# Fitting a helical minibinder to a NifU family FeS assembly protein

The target is a NifU family SUF system FeS assembly protein from Lactobacillaceae, and its site poses a problem of mixed chemistry. Hydrophobic side chains lie beside cysteine-bearing loops, exposed backbone and charges of both signs. A binder has to cover the greasy parts while offering partners to the polar groups it takes out of water.

Target sequence: MVLDHAQHPHHKGEISQVTQKVTLHNPSCGDDIQVFICVAQNQISEISFEGQGCTISQASASMMTDVLQGNSVSQALSQCEAFFALTMGKAIAENQKEALGDAAVLGSLAEFPMRIKCATLAWHAAKMALEGTLK

Starting binder sequence: DYSVKELVENLENKMKKLERRIKAGAPLIRIEVLAVAIKSTIERIRFQLREYPDESGVSEGEAERILKMLDEYEKIVDKVLAFVEKNQ

Folding the sequences together gives this model.
């Protein structure tokens, strides 16, 4: 599952109609993740990512696009916060965990603090892009 | 930021933990997540040694030894990941 997302990312590439684009960089690992979103009628009609990074950052970015695609902006922001809480080792509600789909498996990374930045980079970029649509 | 030496120590601890999880019969997903965390740690050490060799705190000879060790660890981890993929 996790390795498959890294090797065969689901929504990698630019999209034709970009509402917001955010690029974040982790200089410690050389991770460079770009997130592209298209918001129509207050919903994410399309989301994708580009860039390079370690196996975890690429897998997490791929999972993130699957989780957020098709949701409202407010739901997607909630999902990002649930993912941050999960990877920090905080308890989250069962419905929040269900809303994270396959990404919930990355919750076990909370025991490896050095990897949390890699796991969350794409979700932070997505959060910033979504917040940009509300302004 | 973590030094190369700290990252190598961290990697070796994770390798031992991977072995213990496999021997204990841990769920395959927990083995996979740890194996991917190990791969990412290997990638970070390689990045620091190749892109910032003067800041690594290790000699050129030490860096070469570490890179060879990383290759061996990656072979082990890739076999573990192949096993997980086959049985998941």
């Amino acid at each position: 599952m996790v390795l498959d997302h890294a090797q065969h990312p689901h929504h990698k590439g630019e999209i034709s109609q970009v509402t917001q684009k955010v690029t974040l960089h982790n200089p410690s690992c050389g991770d460079d993740i770009q997130v592209f979103i298209c918001v129509a009628q207050n919903q994410i009609s399309e989301i994708s990512f580009e860039g390079q990074g370690c196996t975890i950052s690429q897998a997490s970015a791929s999972m993130m696009t699957d989780v957020l695609q098709g949701n409202s902006v407010s739901q997607a922001l909630s999902q990002c916060e649930a993912f941050f809480a999960l990877t920090m080792g905080k308890a989250i509600a069962e419905n929040q965990k269900e809303a994270l789909g396959d990404a919930a498996v990355l919750g076990s990374l909370a025991e490896f603090p050095m990897r949390i930045k890699c796991a969350t980079l794409a979700w932070h970029a997505a959060k910033m892009a979504l917040e940009g649509t509300l302004k | 930021d973590y030094s190369v030496k700290e990252l190598v120590e961290n990697l070796e601890n994770k390798m031992k933990k991977l072995e213990r999880r496999i021997k204990a019969g841990a769920p395959l997903i927990r083995i996979e997540v740890l194996a991917v965390a190990i791969k990412s740690t290997i990638e970070r050490i390689r990045f620091q040694l190749r892109e910032y060799p003067d800041e690594s705190g290790v000699s050129e000879g030490e860096a070469e030894r570490i890179l060879k060790m990383l290759d061996e660890y990656e072979k082990i981890v890739d076999k573990v990941l192949a096993f997980v993929e086959k049985n998941q």

All structures and binding effects here are model predictions, so experiments might show something different.

The binder has 88 residues. Its second helix runs across the site, its first lies beside target residues Glu111 to Arg115, and its third reaches target Leu3. Mutations are always in the binder, and each mutant is built from, and compared with, the best design so far.

## 1. Asp1Tyr, Glu32Arg and Gln48Gly

Binder Asp1 hydrogen-bonds to target Ser28, which binder Gln48 only grazes. On helix 2, Glu32 hydrogen-bonds to the backbone of target Met1, Val2 and Leu3.

The mutant is computed to be strongly unfavorable and has no reliable placement on the target. Arginine cannot accept hydrogen bonds as a carboxylate does, and glycine may loosen the helix, but the individual effects cannot be separated.

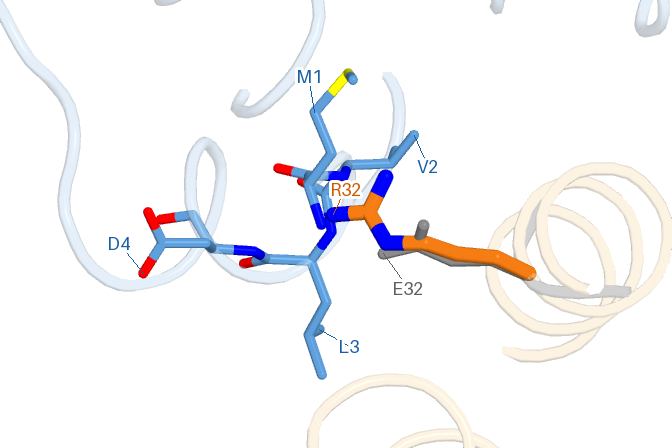
Glu32Arg overlaid on the earlier pose near target Met1 to Asp4, with the old side chain gray, the new one orange and target residues blue. These views use one predicted model apiece and draw its polar contacts as dashes; some don't hold up in repeat predictions, and the text doesn't count them.

## 2. Arg30Lys, Val33Met and Ala37Asp

Along binder helix 2, Arg30 forms a salt bridge with target Glu111, Val33 rests against target Leu109, and Ala37 lightly contacts target Ile56, Leu109, Phe112 and Arg115.

These mutations are predicted to weaken binding greatly, and no dependable complex emerges. One plausible cause is the cost of burying aspartate's charge among mostly hydrophobic neighbors.

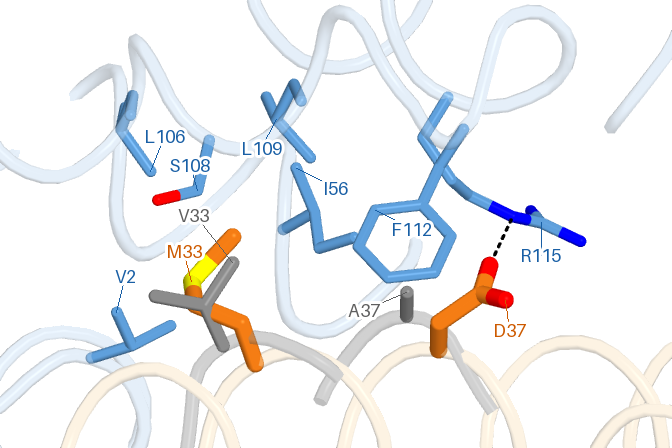
Val33Met and Ala37Asp with target residues including Ile56, Leu109, Phe112 and Arg115.

## 3. Glu32Trp, Leu34Tyr and Ser40Ile

Binder Glu32 holds the target's N-terminal backbone, and Leu34 meets target Phe112. Binder Ser40 nestles against target Cys54 and Ile56, hydrogen-bonding to the latter's backbone, while its own backbone bonds to target Arg115.

The modelled interface deteriorates sharply, leaving the binder's position uncertain. Two hydrogen-bonding side chains become bulkier and hydrophobic, which probably sacrifices both polar contacts and fit.

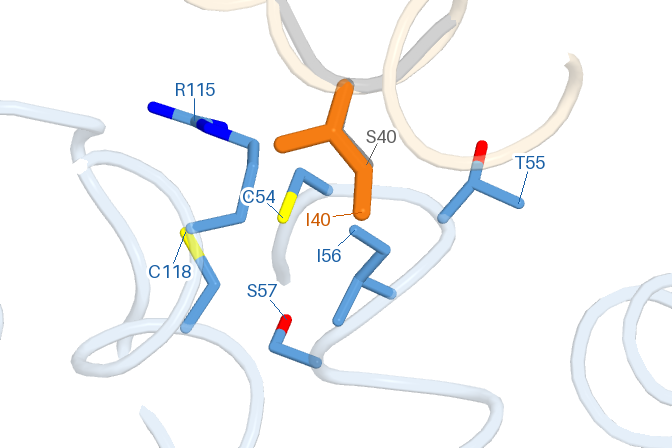
Ser40Ile overlaid on the earlier pose, near target Cys54, Thr55, Ile56 and Arg115.

## 4. Glu43Gln and Arg44Ala

On helix 2, Glu43 lies against target Cys54 and hydrogen-bonds to both the backbone and side chain of target Thr55. Binder Arg44 contacts target Cys29 and sits near the positive charge of target Arg115.

Together the mutations are predicted to strengthen binding greatly, and both are carried forward. Gln43 keeps the glutamate's contacts, while Ala44 only brushes target Ser28, Cys29 and Arg115. Alanine likely relieves charge repulsion, and glutamine may supply the same hydrogen bonds with a smaller penalty for leaving water. Either or both could account for the gain.

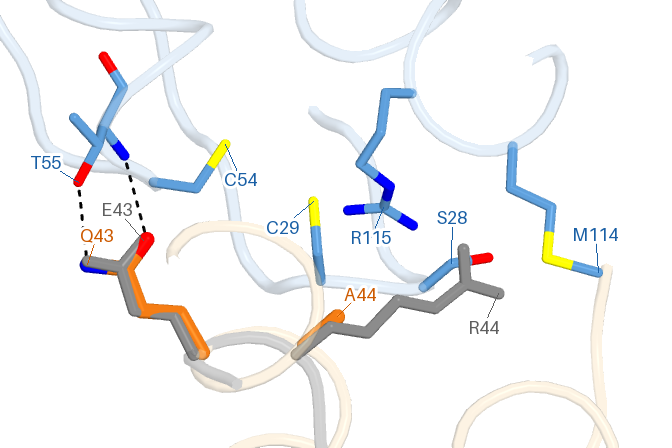
Glu43Gln and Arg44Ala beside target Cys29, Cys54, Thr55 and Arg115.

## 5. Asp1Glu, Glu32Tyr and Val36Met

Binder Asp1 now only skims target Ser28. Glu32 bonds to the target's first residues, and one helical turn along, Val36 fits against target Val2, Thr55 and Ile56.

This combination is computed to be very unfavorable, with no trustworthy bound arrangement. Tyrosine probably cannot reproduce the carboxylate's bonds, and methionine may be too long for the space around position 36.

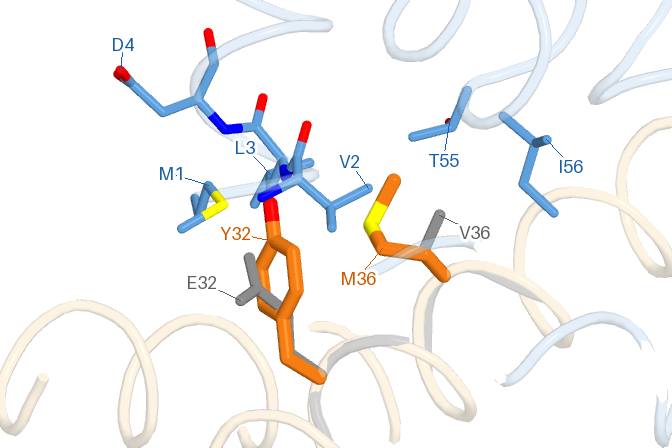
Glu32Tyr and Val36Met overlaid on the earlier pose, with target Met1 to Asp4, Thr55 and Ile56.

## 6. Arg30His and Ser40Gly

Binder Arg30 pairs with target Glu111, while Ser40 sits against target Cys54 and Ile56.

The modelled interface deteriorates badly. His30 finds no lasting partner, Gly40 keeps only its backbone bond to target Arg115, and binder Gln43 loses its bond to the side chain of target Thr55. Both the missing salt bridge and the thinner hydrogen-bond network are likely costs.

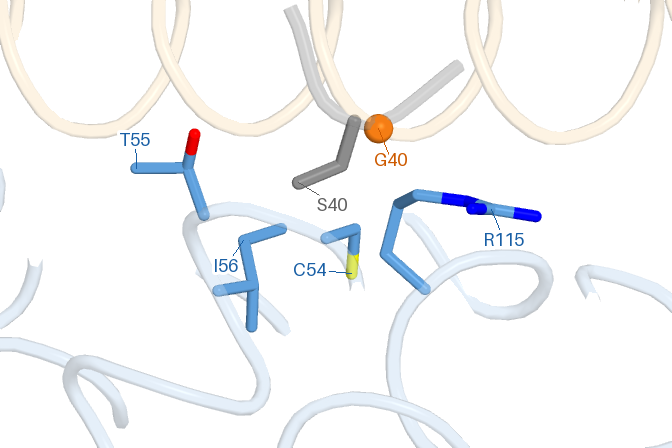
Ser40Gly with target Cys54, Thr55, Ile56 and Arg115.

## 7. Asp1Leu, Ser40Ile and Phe47His

Binder Asp1 lies at the fringe near target Ser28, and Ser40 bonds to the backbone of target Ile56. Late in helix 2, Phe47 covers target Ser28, Cys29 and Gly30.

The mutations are predicted to weaken binding severely, and the binder cannot be placed with confidence. Ser40Ile has now accompanied this result in two different combinations, which suggests crowding without proving it.

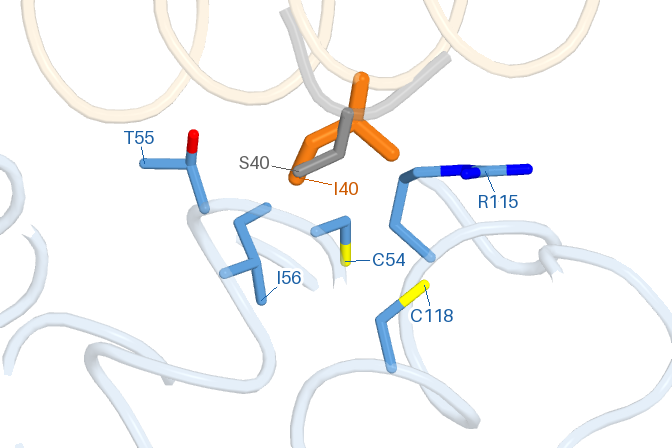
Ser40Ile among target Cys54, Thr55, Ile56, Arg115 and Cys118.

## 8. Leu34Phe and Ser40Phe

Binder Leu34 leans on target Phe112, and Ser40 occupies the spot between target Cys54, Ile56 and Arg115.

The pair is computed to be highly unfavorable and yields no credible docked structure. A phenyl ring is far larger than serine's side chain and lacks its hydroxyl, so position 40 is the likelier source of trouble.

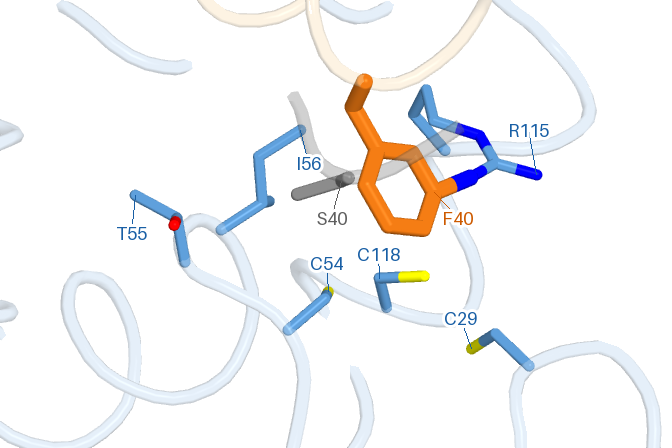
Ser40Phe with target residues including Cys29, Cys54, Ile56 and Arg115.

## 9. Tyr2Phe and Lys39Asp

In the binder's opening loop, Tyr2 contacts target Met114. Lys39, on helix 2, just reaches target Thr55.

Here the modelled interface deteriorates greatly. Phe2 still meets target Met114, and new hydrogen bonds join Asp39 to target Thr55 and binder Ser40 to target Arg115. However, binder Gln43 loses its bonds to target Thr55, and Ser40 loses its bond to the backbone of target Ile56. Aspartate may compete for the threonine, showing how a new bond can disrupt an existing network.

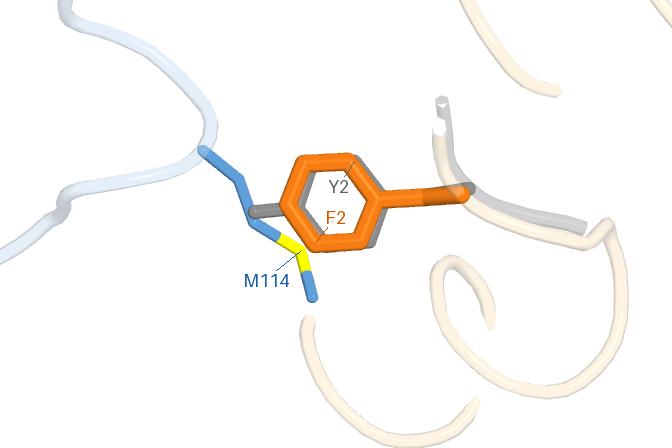
Tyr2Phe beside target Met114.

## 10. Leu7Phe, Lys14Arg and Tyr52Phe

On helix 1, Leu7 grazes target Met114 and Arg115, while Lys14 lies against target Phe112 near the like charge of target Arg115. Binder loop residue Tyr52 brushes target Pro27.

This set is predicted to weaken binding substantially. Phe7 settles against target Met114 and Arg14 stays on target Phe112, but binder Lys17 loses its contact with that ring, and Phe52 has no persistent partner. Larger side chains may disturb the seating of helix 1, though these modest changes hardly explain so large a loss.

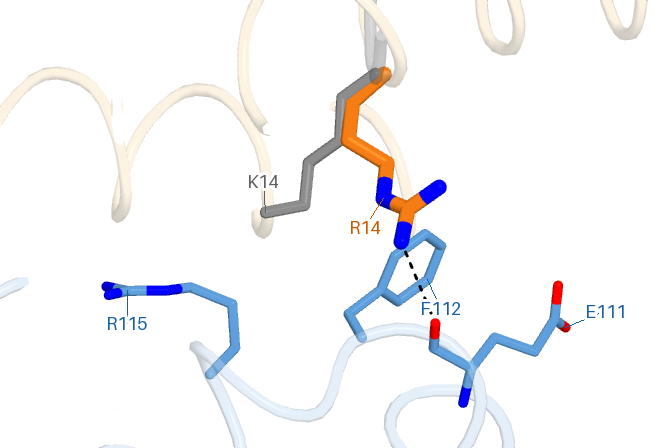
Lys14Arg with target Glu111, Phe112 and Arg115.

## 11. Tyr2His and Glu32Lys

Binder Tyr2 rests on target Met114, and Glu32 engages the backbone of target Met1 to Leu3.

The result is computed to be strongly unfavorable, with no well-defined binding geometry. Lysine puts a positive donor where the target probably presents backbone NH groups, a likely mismatch, although His2 may also contribute.

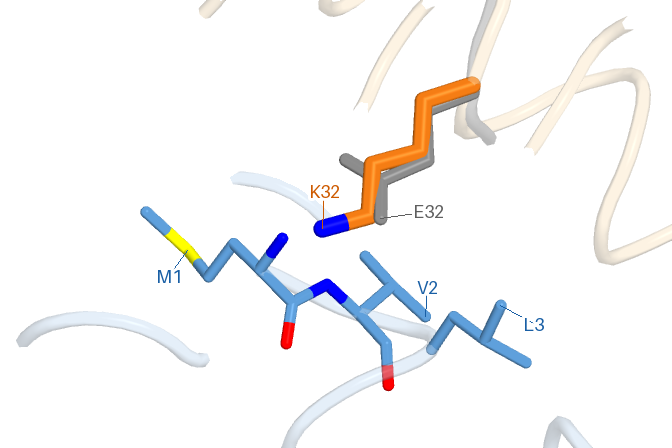
Glu32Lys overlaid on the earlier pose beside target Met1, Val2 and Leu3.

## 12. Asn10Ser, Arg21Lys and Gln43Asn

On helix 1, Asn10 touches target Met114 and Arg21 forms a salt bridge with target Glu111. Binder Gln43 hydrogen-bonds to target Thr55.

The modelled interface deteriorates. Ser10 keeps its contact, but Lys21 loses the salt bridge, and Asn43 touches target Cys54 without bonding to Thr55. Binder Ser40 trades its bond to the backbone of target Ile56 for one to target Arg115. Lysine and asparagine preserve charge and amide chemistry, respectively, but may lack the necessary reach.

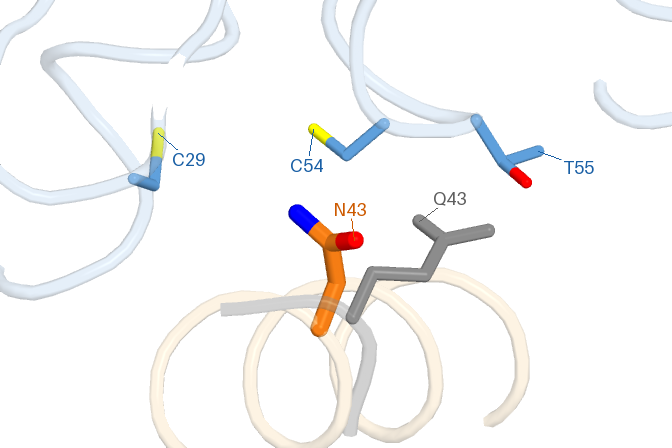
Gln43Asn with target Cys29, Cys54 and Thr55.

## 13. Tyr2Pro, Asn10Asp and Phe47Tyr

Binder Tyr2 and Asn10 both contact target Met114, while Phe47 lies over target Ser28 to Gly30.

The mutant is computed to be favorable and becomes the best design so far, with all three mutations kept. Pro2 and Asp10 remain against target Met114, Tyr47 covers target Cys29 and Gly30, and binder Ser40 gains a bond to the backbone of target Thr55. Helix 2 may be better seated, but no single mutation can take the credit.

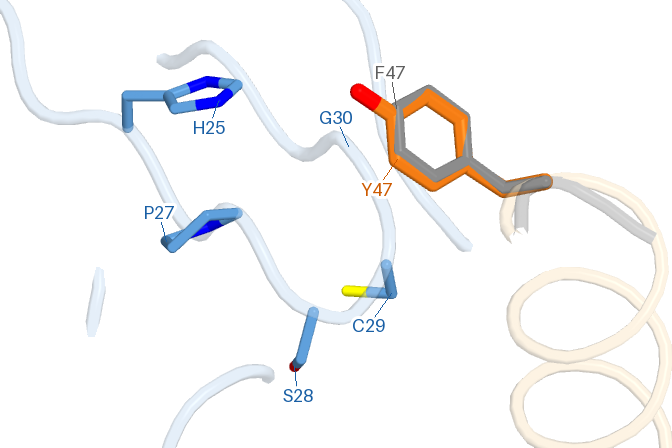
Phe47Tyr near target His25 and Pro27 to Gly30.

## 14. Asp1Arg, Arg30Val and Leu81Met

Binder Asp1 makes glancing contact with target Pro27, Ser28 and Lys117. Arg30 pairs with target Glu111, and Leu81, on helix 3, meets target Leu3.

The three mutations are predicted to weaken binding markedly. Arg1 rests against target Ser28 and Met81 stays on target Leu3, but Val30 has no stable contact. The lost salt bridge is the most evident explanation.

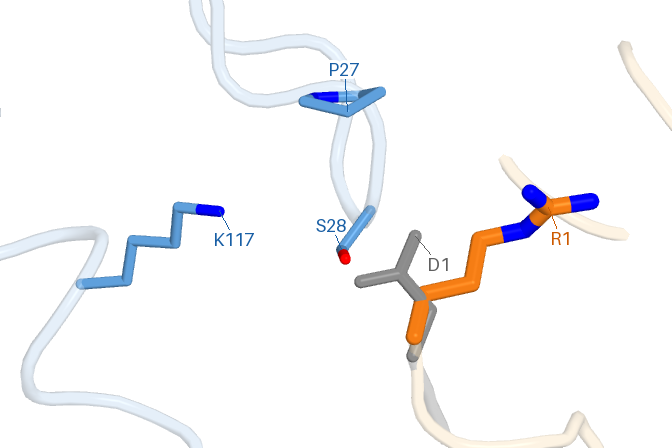
Asp1Arg with target Pro27, Ser28 and Lys117.

## 15. Lys14Glu and Glu32Gln

Binder Lys14 contacts target Phe112 close to Arg115. Glu32 bonds to the backbone of target Met1 to Leu3 and presses against the first two of those residues.

This pair is computed to be unfavorable. Glu14 keeps the ring contact and removes the like-charge pairing. Gln32 still bonds to target Met1 and Val2 but loses its packing and the bond to target Leu3, while binder Ser40 loses its bond to target Thr55. A neutral amide seems only a partial substitute for the carboxylate, perhaps outweighing any relief at position 14.

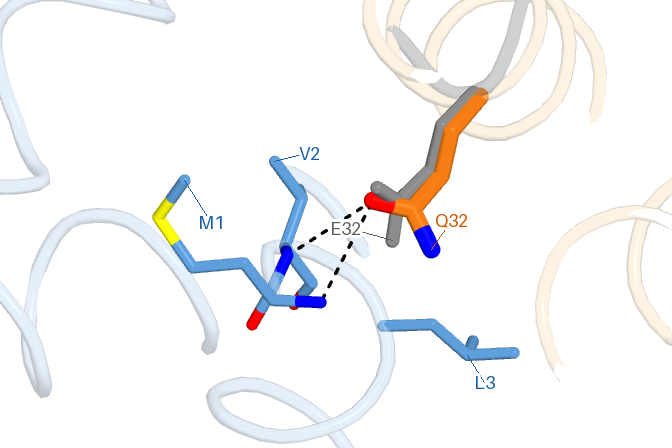
Glu32Gln beside target Met1, Val2 and Leu3.

## 16. Glu6Gln and Tyr47Lys

Glu6, on helix 1, scarcely reaches target Met114. Binder Tyr47 lies across target Cys29 and Gly30.

The modelled interface deteriorates steeply. Gln6 remains marginal, while Lys47 retains only the contact with target Gly30. A flexible, charged chain probably covers this surface less well than a flat ring.

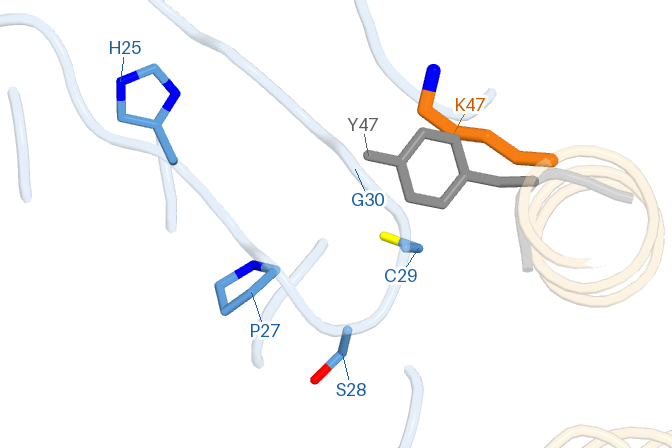
Tyr47Lys near target His25 and Pro27 to Gly30.

## 17. Lys14Met, Val36Ala and Gln88Arg

Binder Lys14 sits on target Phe112 near Arg115, Val36 contacts target Val2, Thr55 and Ile56, and the terminal Gln88 brushes target Met1.

These mutations are predicted to strengthen binding, and all are kept. Met14 holds the ring contact without a charge, Ala36 lies against only target Ile56, and Arg88 stays peripheral. Elsewhere in the binder, Ile29 gains contact with target Met1, Val33 reaches target Val105, and Thr41 hydrogen-bonds to target Arg115. Methionine may ease repulsion while alanine lets helix 2 settle closer, though neither is tested alone.

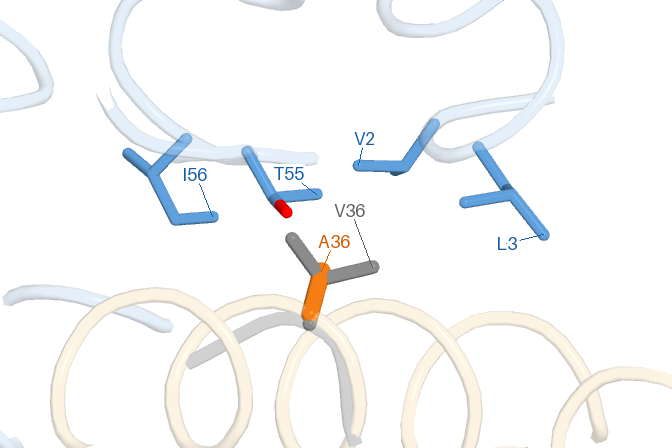
Val36Ala with target Val2, Leu3, Thr55 and Ile56.

## What this target wants from a binder

Mutant 17 is the best overall and is predicted to bind far more strongly than the start. It carries Tyr2Pro, Asn10Asp, Lys14Met, Val36Ala, Glu43Gln, Arg44Ala, Phe47Tyr and Gln88Arg.

Final binder sequence: DPSVKELVEDLENMMKKLERRIKAGAPLIRIEVLAAAIKSTIQAIRYQLREYPDESGVSEGEAERILKMLDEYEKIVDKVLAFVEKNR

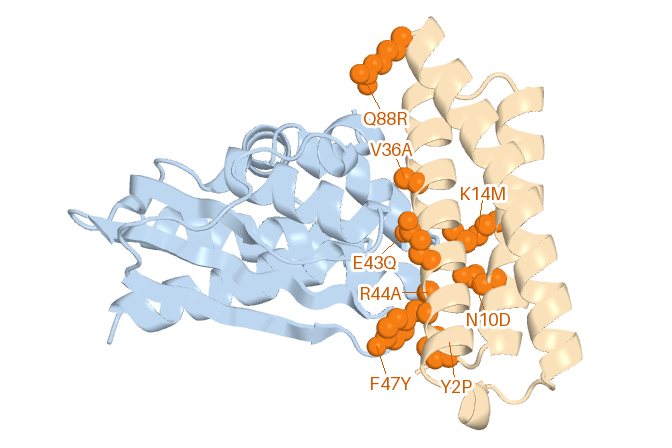
The final complex, with the target pale blue, the binder pale orange and side chains that differ from the start as orange spheres.

Because every mutant combines mutations, preferences at single positions are inferences. The predictions favor a polar framework on binder helix 2: glutamate at 32 for the target's N-terminal backbone, and serine at 40 and glutamine at 43 for target Cys54 to Ile56. They also favor arginines at binder positions 21 and 30, both paired with target Glu111.

Around these, the best modelled interface has alanines at binder positions 36 and 44, and an aromatic ring at 47 over target Cys29 and Gly30. Hydrophobic binder residues 14 and 34 cover target Phe112, 29 and 33 together cover target Met1, Val105 and Leu109, and 81 meets target Leu3.

The predictions argue against bulky or positive residues at binder position 32, large side chains or glycine at 40, aspartate at 37 or 39, and lysine at 47. They also discourage positive charge beside target Arg115, and shorter replacements for the side chains that bond to target Thr55 and Glu111.